The starting design was an 86-residue minibinder lying against a sulfatase/phosphatase domain-containing protein from Bifidobacterium. Its fifth strand paired edge to edge with a target strand, and its first helix covered the neighbouring side chains. Every structure and outcome described here came from a computational prediction rather than an experiment.

Target sequence: MQGVSLLPRITGLSDAQVRDAFYYRYYEHDDHMHHVWAHYGLVTERYKLIYYYADGLGLANAGDVTYPPEWELFDTDEDPHELHSVYFDPRYRQVREQLKERLLELQHALGDVPYERPTPAQRAKLIGKR

Starting binder: HLDDLRYEVRVRDLPDGGRIVDFYFPREGIRARIVRFPDGRYRLIVRDSHGNVVLAEADADASDERVLRRLRRMIRFALDFFREHR

Predicted complex (target, then binder):
């Protein structure tokens, strides 16, 4: 008896494809003009991995309402308009794991850190600095 | 070449053997930087006028031409994506 899933798996990225990725961060959480949540992610030729941390962090041009964070993953070869996240698709498990590892590597190499929800004390300090 | 964009360039050689190349695109509000470390690795940074950032690294075996092509893609991403709030 084979395992729980028999779905064909998507081939993972080569080392060169992973190294070609770039990191980005968009800080302007839910501003009046754009209505896009704050997020960061990793872009390769085929894939885009996104973490919407959805928190303005007290920045002057960012909304103050925090939303539940969400991961998305897009295969832009199969879905060029990025309409359907494959983040929870078992076929993409290897791709997802490779990209999440690379994202952390680039964040650390560039002096950024993964988002953690501020404690009430930390948030009070962020707001007071406005 | 960064297409039709007008920009200013400043180059600084560092005492440790590294180099910093800064690009300023005043009309677009884009600042880009190439850092070449003494061991030959590159770090590429692009920021828009709102503080949003695009960052990448390249290994020491990357040619200058390849590094510049990658910087162009990062600048295009910043211009298209951050303005379109994608």
């Amino acid at each position: 008896m084979q395992g729980v899933s028999l779905l064909p798996r998507i081939t993972g990225l080569s080392d060169a494809q992973v190294r070609d990725a770039f990191y980005y961060r968009y800080y302007e959480h839910d501003d009046h003009m754009h209505h896009v949540w704050a997020h960061y992610g990793l872009v390769t030729e085929r894939y885009k991995l996104i973490y919407y941390y959805a928190d303005g962090l007290g920045l002057a041009n960012a909304g103050d309402v925090t939303y539940p964070p969400e991961w998305e993953l897009f295969d832009t070869d199969e879905d060029p308009h990025e309409l359907h996240s494959v983040y929870f698709d078992p076929r993409y498990r290897q791709v997802r794991e490779q990209l999440k590892e690379r994202l952390l590597e680039l964040q650390h190499a560039l002096g950024d850190v993964p988002y953690e929800r501020p404690t009430p004390a930390q948030r009070a300090k962020l707001i007071g600095k406005r | 070449h960064l297409d039709d964009l007008r920009y200013e360039v400043r180059v600084r050689d560092l005492p440790d053997g590294g180099r910093i190349v800064d690009f300023y695109f005043p009309r677009e509000g884009i600042r880009a930087r190439i850092v070449r470390f003494p061991d030959g690795r590159y770090r590429l940074i692009v920021r828009d006028s709102h503080g949003n950032v695009v960052l990448a690294e390249a290994d020491a075996d990357a040619s200058d031409e390849r590094v510049l092509r990658r910087l162009r893609r990062m600048i295009r991403f910043a211009l298209d994506f951050f303005r379109e709030h994608r």

Binder Val53 and Leu55 made backbone hydrogen bonds with target Arg25 and Tyr23. From the helix, Phe77, Phe81 and Phe82 covered an aromatic surface formed by target Phe22, Tyr24 and Tyr26. Polar contacts flanked this centre: binder His50 and Asn52 met target Glu28 at one end, while binder Asp59, Arg70 and Arg73 gathered around target Arg19 and Asp20 at the other. Each trial modified the incumbent, meaning the best design so far, and was compared with it.

## Trial 1: Gly51→Ser and Val53→Arg

In silico, Gly51→Ser with Val53→Arg sharply lowered affinity, and the pair was discarded. In strand 5, Gly51 had grazed target Tyr27, and Val53 had rested against target Arg25. No reliable binding arrangement emerged. Repulsion between the arginines was a plausible cause, although the loss of glycine's flexibility could also have contributed.

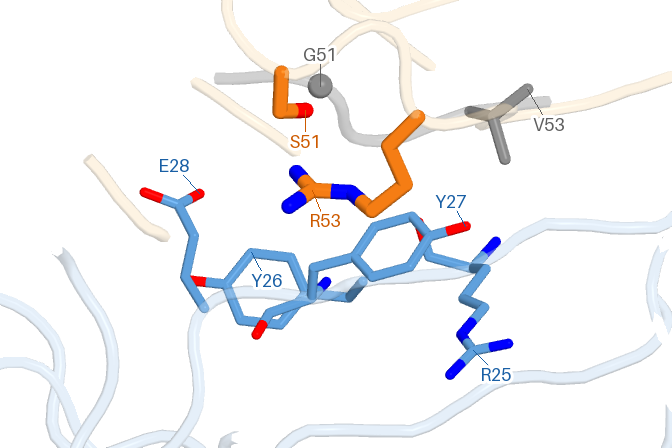
Val53→Arg and Gly51→Ser overlaid on the earlier pose near target Arg25 and Tyr27, with old side chains gray, new ones orange and target residues blue. Throughout, dashed lines are the polar contacts of just the one model drawn; the text counts only contacts that most of the models share.

## Trial 2: Asp59→Trp

Variant Asp59→Trp behaved in the model as a severely compromised binder. The loop aspartate had formed a salt bridge with target Arg19, which a bulky, neutral indole could not reproduce. That loss may explain why the variant could not be placed with confidence.

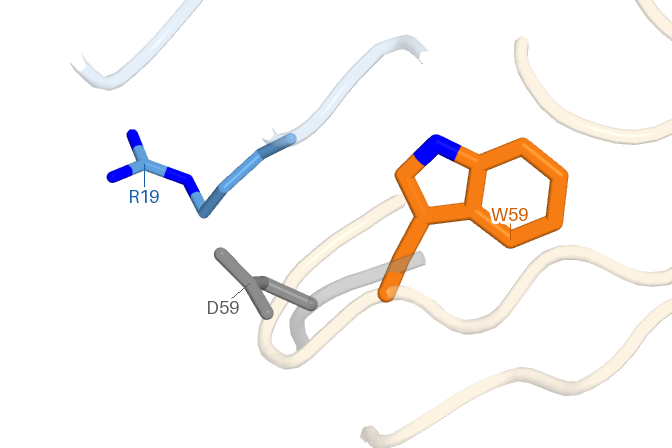
Asp59→Trp overlaid on the earlier pose beside target Arg19.

## Trial 3: Phe81→Leu

The binder with Phe81→Leu was predicted to be stronger and became the incumbent. On the helix, phenylalanine had touched target Tyr24 and His39; leucine kept Tyr24 and reached Tyr26 instead. Binder Met74 also gained contact with target Phe22, while binder His85 left target Val36. The smaller side chain may have let the helix settle more comfortably over the aromatic surface.

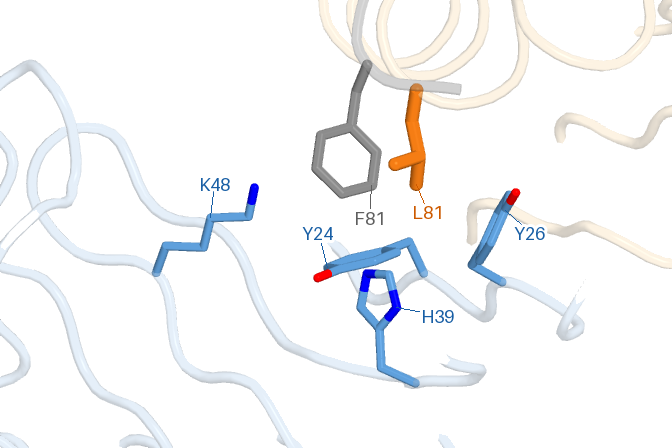
Phe81→Leu among target Tyr24, Tyr26 and His39.

## Trial 4: Ile20→Arg and Pro38→Tyr

With Ile20→Arg and Pro38→Tyr, the binder was expected to associate far less readily, and neither was kept. Ile20 in strand 2 and Pro38 in a loop had made no lasting target contact, so the interface did not explain the lack of a convincing complex. The binder's own fold may have been disturbed.

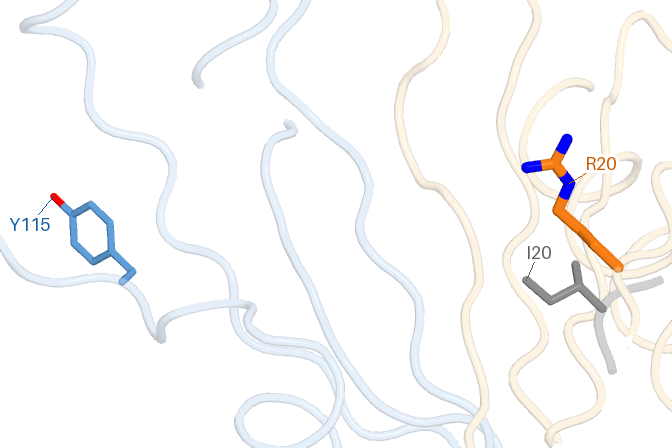
Ile20→Arg, shown with target Tyr115.

## Trial 5: Asp59→Tyr and Phe77→Leu

Asp59→Tyr with Phe77→Leu greatly reduced computed affinity and left no dependable placement. The pair removed the loop's salt bridge to target Arg19 and shrank a helix side chain that had covered target Phe22, Tyr24 and Val43. Since replacing Asp59 alone had already been costly, the result said little about leucine at 77.

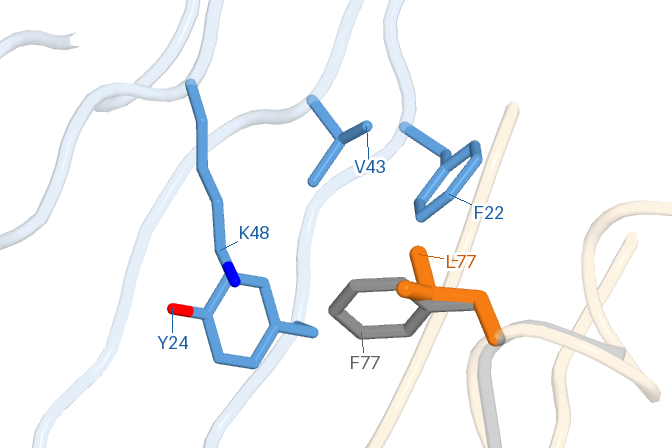
Phe77→Leu overlaid on the earlier pose near target Phe22, Tyr24 and Val43.

## Trial 6: Arg43→Lys

Variant Arg43→Lys was modelled as equivalent to the incumbent and was not adopted. In strand 4, arginine had leaned on target Ala109, which lysine only brushed, and binder Leu55 lost contact with target Leu106. The substitution preserved the positive charge, and the looser packing apparently mattered little.

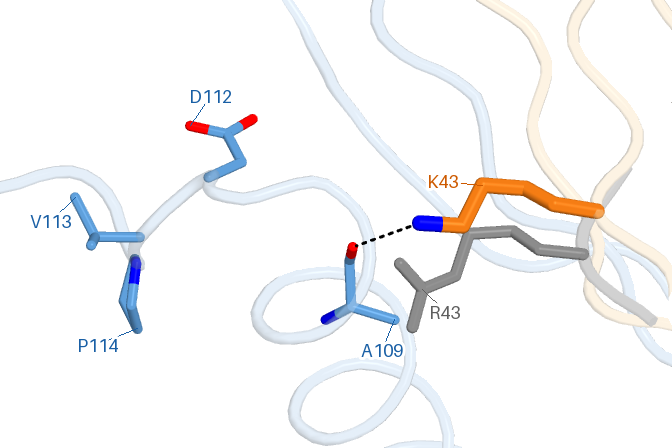
Arg43→Lys near target Ala109 and Asp112.

## Trial 7: Arg33→Tyr and Arg43→Lys

The binder with Arg33→Tyr and Arg43→Lys had predicted strength comparable to the incumbent, which stayed. Position 33, in strand 3, made no persistent target contact with either side chain. Lys43 now hydrogen-bonded to the backbone of target Ala109, and binder Arg66 formed a salt bridge with target Asp20. Such exposed polar contacts compete with water, perhaps explaining their small return.

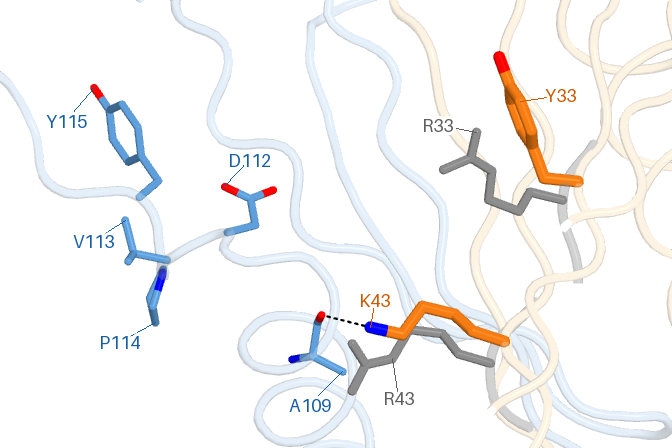
Arg43→Lys and Arg33→Tyr with target Ala109, Asp112 and Tyr115.

## Trial 8: Glu57→Arg

The Glu57→Arg variant was predicted to associate much less readily. The strand 5 glutamate had formed a salt bridge with target Arg102 and lain against target Leu106. Reversing its charge probably turned attraction into repulsion, and no credible bound arrangement remained.

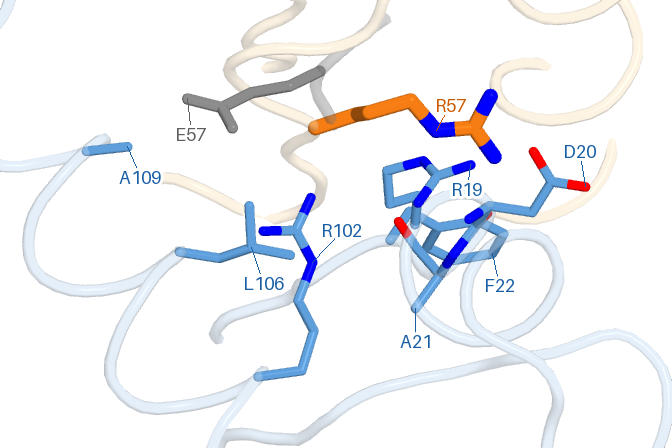
Glu57→Arg overlaid on the earlier pose near target Arg19, Arg102 and Leu106.

## Trial 9: Leu55→Val

In silico, Leu55→Val left affinity about the same, and leucine was retained. Valine preserved strand 5's backbone bond to target Tyr23 and its own contact with Leu110, but fell short of Leu106. Binder Val53 left target Leu110, while binder Arg43 gained a hydrogen bond to the backbone of target Ala109. A smaller, strand-favouring aliphatic residue seemed sufficient here.

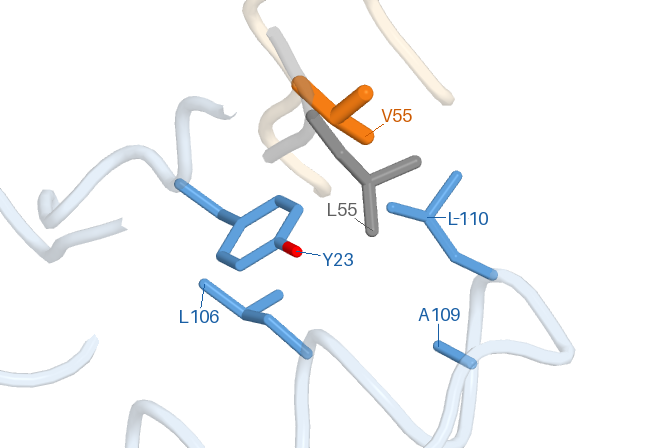
Leu55→Val beside target Tyr23, Leu106 and Leu110.

## Trial 10: Met74→Trp

Variant Met74→Trp behaved computationally as a much poorer binder, with no well-defined position on the target. Methionine had extended from the helix to target Phe22. A flexible chain can adapt to a narrow space, and the large, rigid indole probably could not.

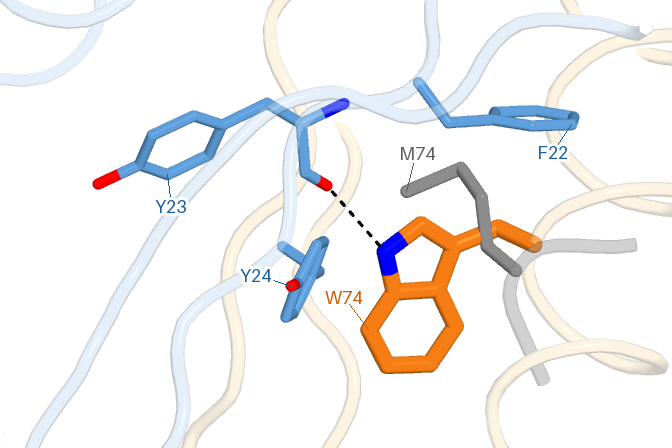
Met74→Trp near target Phe22 and Tyr24.

## Trial 11: Val54→Ile and Arg66→His

The binder with Val54→Ile and Arg66→His was stronger in the prediction, and both substitutions joined Leu81 in the incumbent. In strand 5, isoleucine covered target Phe22 and Tyr24 as valine had, but with an extra carbon. On the helix, His66 hydrogen-bonded to target Asp20, where arginine had lacked a stable partner. Binder His85 also came against target Tyr26. Fuller packing, the new bond or both could have helped.

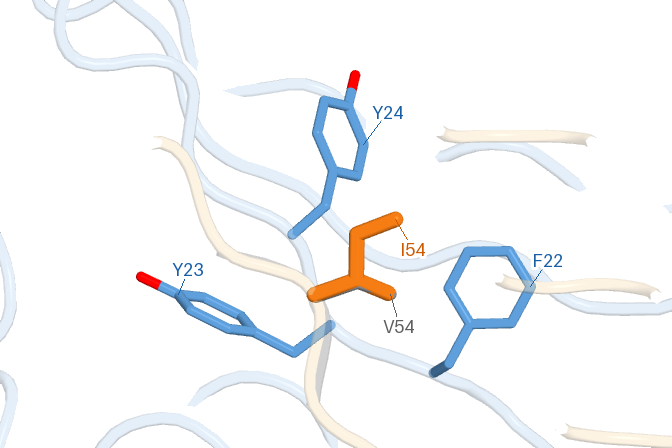
Val54→Ile against target Phe22 and Tyr24.

## Trial 12: Arg47→Ala and Arg73→Asn

With Arg47→Ala and Arg73→Asn, modelled association was far weaker, and the pair was dropped. Arg47 in strand 4 had only skimmed target Leu110, whereas Arg73 on the helix had formed a salt bridge with target Glu45. Neither replacement held a target contact, and binder His66 and Arg70 lost hydrogen bonds to target Asp20 and Arg19, respectively. This suggested a loosened helix, though the two substitutions were not separated.

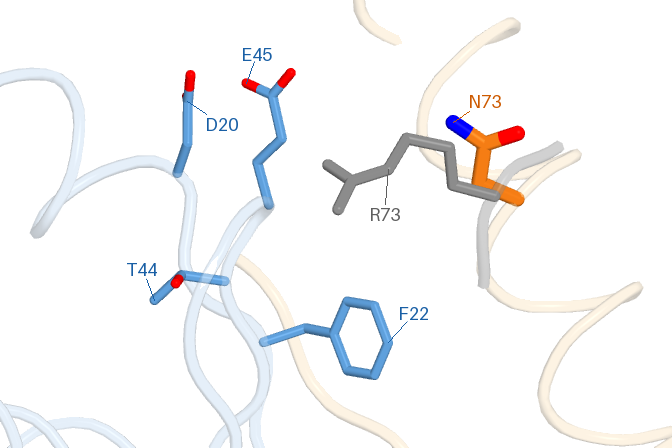
Arg73→Asn near target Asp20, Phe22 and Glu45.

## Trial 13: Leu55→Phe

Leu55→Phe cut computed affinity steeply and gave no trustworthy complex. Leucine had fitted against target Leu106, Ala109 and Leu110 while its backbone paired with target Tyr23. Given that valine had been tolerated, the likely problem was a ring too large to sit against the target helix without disturbing the strand pairing.

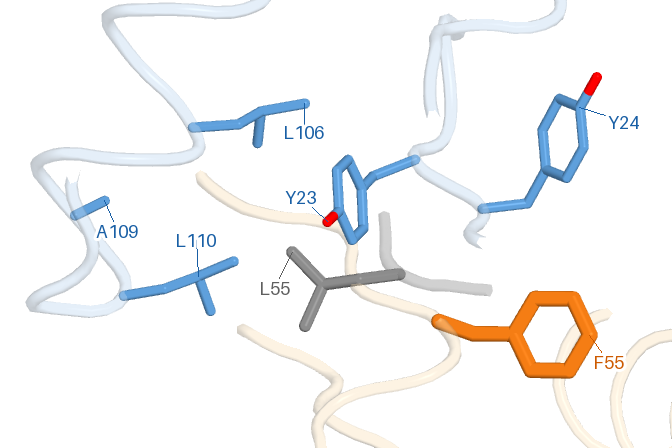
Leu55→Phe among target Tyr23, Leu106, Ala109 and Leu110.

## Trial 14: Glu57→Ile and Met74→Phe

The variant combining Glu57→Ile and Met74→Phe was modelled as a badly compromised binder, its placement unresolved. In the incumbent, Glu57 touched target Leu106 and Met74 touched target Phe22. Removing the strand's charge or crowding the helix with a ring could each have been responsible.

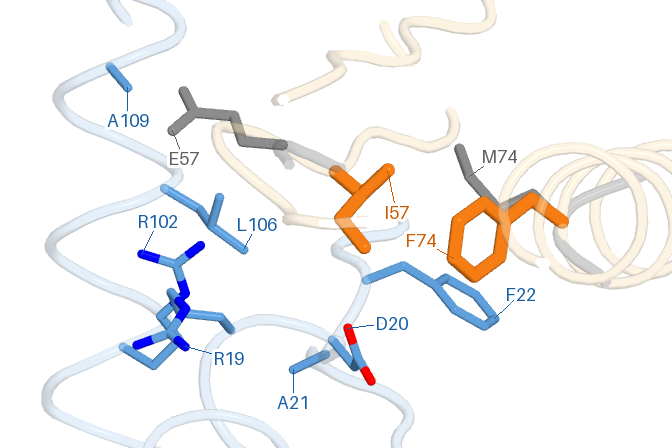
Glu57→Ile and Met74→Phe with target Phe22, Arg102 and Leu106.

## Trial 15: Arg83→Val

The binder with Arg83→Val was predicted to be far weaker. Neither residue at this helix position engaged the target steadily, yet the binder shifted. Its Ala56 paired with the backbone of target Tyr23, and its Ile54 left target Phe22 and Tyr24. Losing that packing may have been costly, but the contacts did not reveal why the shift occurred.

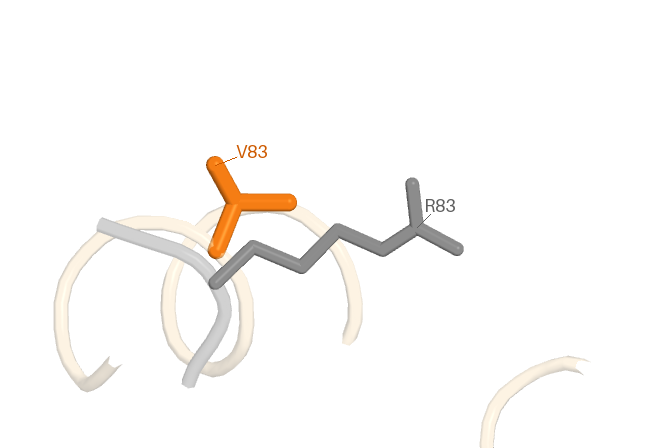
Arg83→Val, with the old binder overlaid on the new pose and no target residue close enough to draw.

## Trial 16: Leu55→Asn and Glu57→Arg

With Leu55→Asn and Glu57→Arg, the binder was expected to associate much less readily, and no clear binding mode appeared. Both original strand 5 residues had touched target Leu106. Asparagine offered a polar amide to a hydrophobic patch, but Glu57→Arg had been damaging alone and could have accounted for the result.

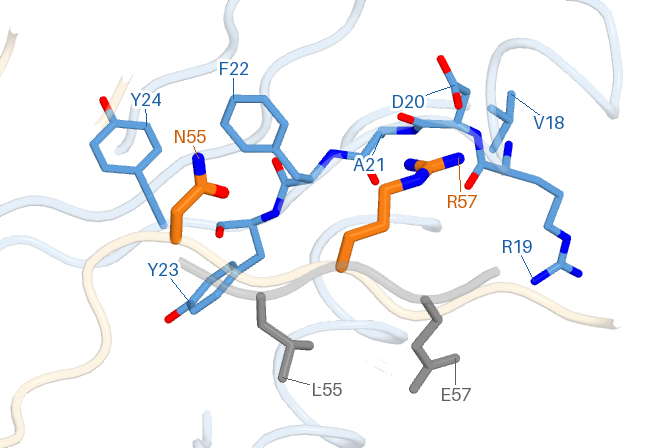
Leu55→Asn and Glu57→Arg overlaid on the earlier pose along target Val18 to Tyr24.

## Trial 17: Asn52→Trp

In silico, Asn52→Trp lowered affinity greatly. In strand 5, asparagine had lain against target Tyr26 and hydrogen-bonded to target Glu28 and the Tyr27 backbone. Tryptophan merely rested on Tyr27, and binder His50, Val53 and Leu55 lost packing against target Glu28, Leu110 and Leu106, respectively. The compact amide appeared to secure this end of the strand.

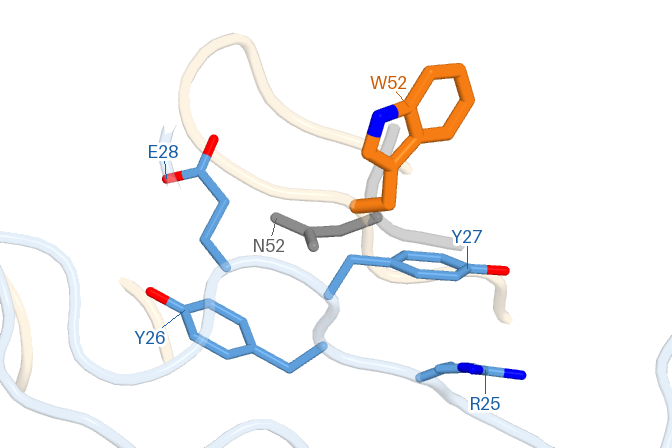
Asn52→Trp beside target Tyr26, Tyr27 and Glu28.

## Trial 18: Glu57→Tyr

Variant Glu57→Tyr behaved in the model as a far poorer binder. Whereas glutamate had touched target Leu106, tyrosine lay along target Arg19 to Phe22 and hydrogen-bonded to the Arg19 backbone. The binder moved, its Ile54 pairing with target Arg25 and its Asn52 losing the bond to target Tyr27. The ring's new contacts seemed to come at the price of the original strand register.

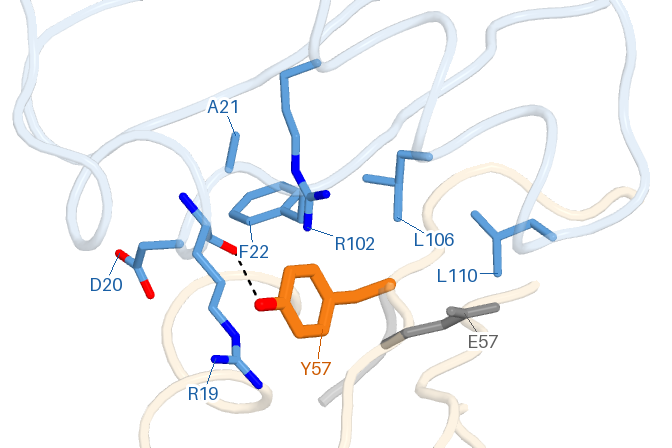
Glu57→Tyr near target Arg19, Phe22 and Leu106, with the old binder overlaid on the new pose.

## Trial 19: Arg70→Met and Arg73→Trp

With Arg70→Met and Arg73→Trp, the binder was predicted to associate more readily, and it became the incumbent. On the helix, Arg70 had hydrogen-bonded to the backbone of target Arg19, Asp20 and Ala21 and formed a salt bridge with Asp20; methionine simply rested against Asp20. Trp73 exchanged the salt bridge with target Glu45 for broad contact with target Phe22, Val43, Thr44 and Glu45. Burying this surface plausibly outweighed the lost polar bonds, although neither substitution was tested alone.

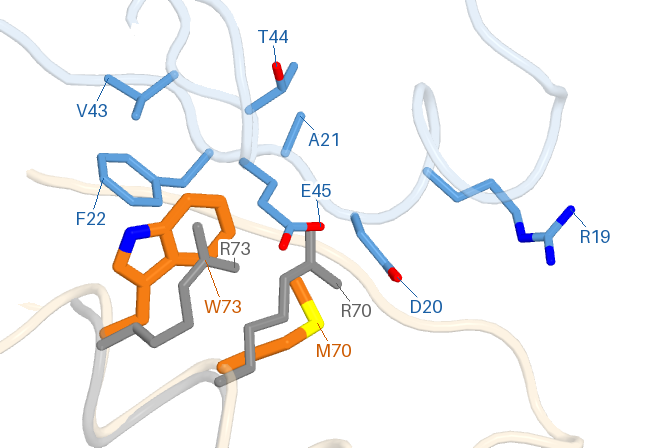
Arg73→Trp and Arg70→Met with target Asp20, Phe22, Val43 and Glu45.

## The resulting design and the target's preferences

The best design overall carried Val54→Ile, Arg66→His, Arg70→Met, Arg73→Trp and Phe81→Leu. Its interface was modelled with confidence, and it was predicted to bind far better than the starting design.

Final binder: HLDDLRYEVRVRDLPDGGRIVDFYFPREGIRARIVRFPDGRYRLIVRDSHGNVILAEADADASDEHVLRMLRWMIRFALDLFREHR

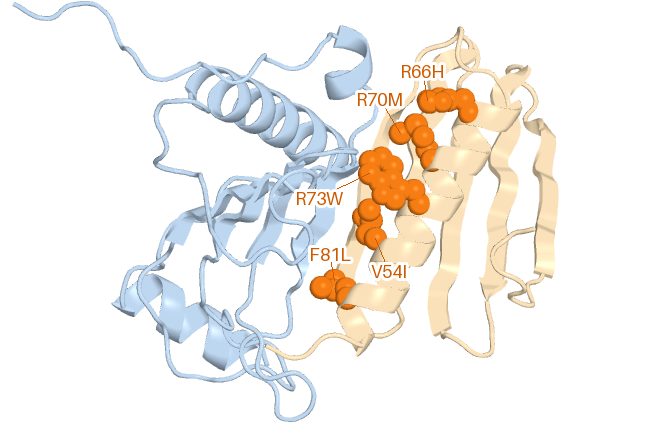
The final complex, with the target pale blue, the binder pale orange and side chains that differ from the start as orange spheres.

The predictions favoured a binder strand held in register, with positions 53 and 55 bonded to the backbone of target Arg25 and Tyr23. Aliphatic side chains suited it: valine at 53, isoleucine at 54, and leucine or valine at 55. Its ends did best with polar residues, namely Asn52 beside target Glu28, and acidic Glu57 and Asp59 near target Arg102 and Arg19.

On the binder helix, they favoured hydrophobic cover for target Phe22, Tyr24, Tyr26 and Val43, sized to each site: methionine at 74, phenylalanine at 77 and leucine at 81. Trp73 was supported only together with Met70, and His66 only together with Ile54.

They argued against large rings at binder positions 52, 55, 57, 59 and 74, and against positive charge at 57 and possibly 53. Positions away from the interface also called for caution, since a substitution at 83 was enough to displace the modelled binder.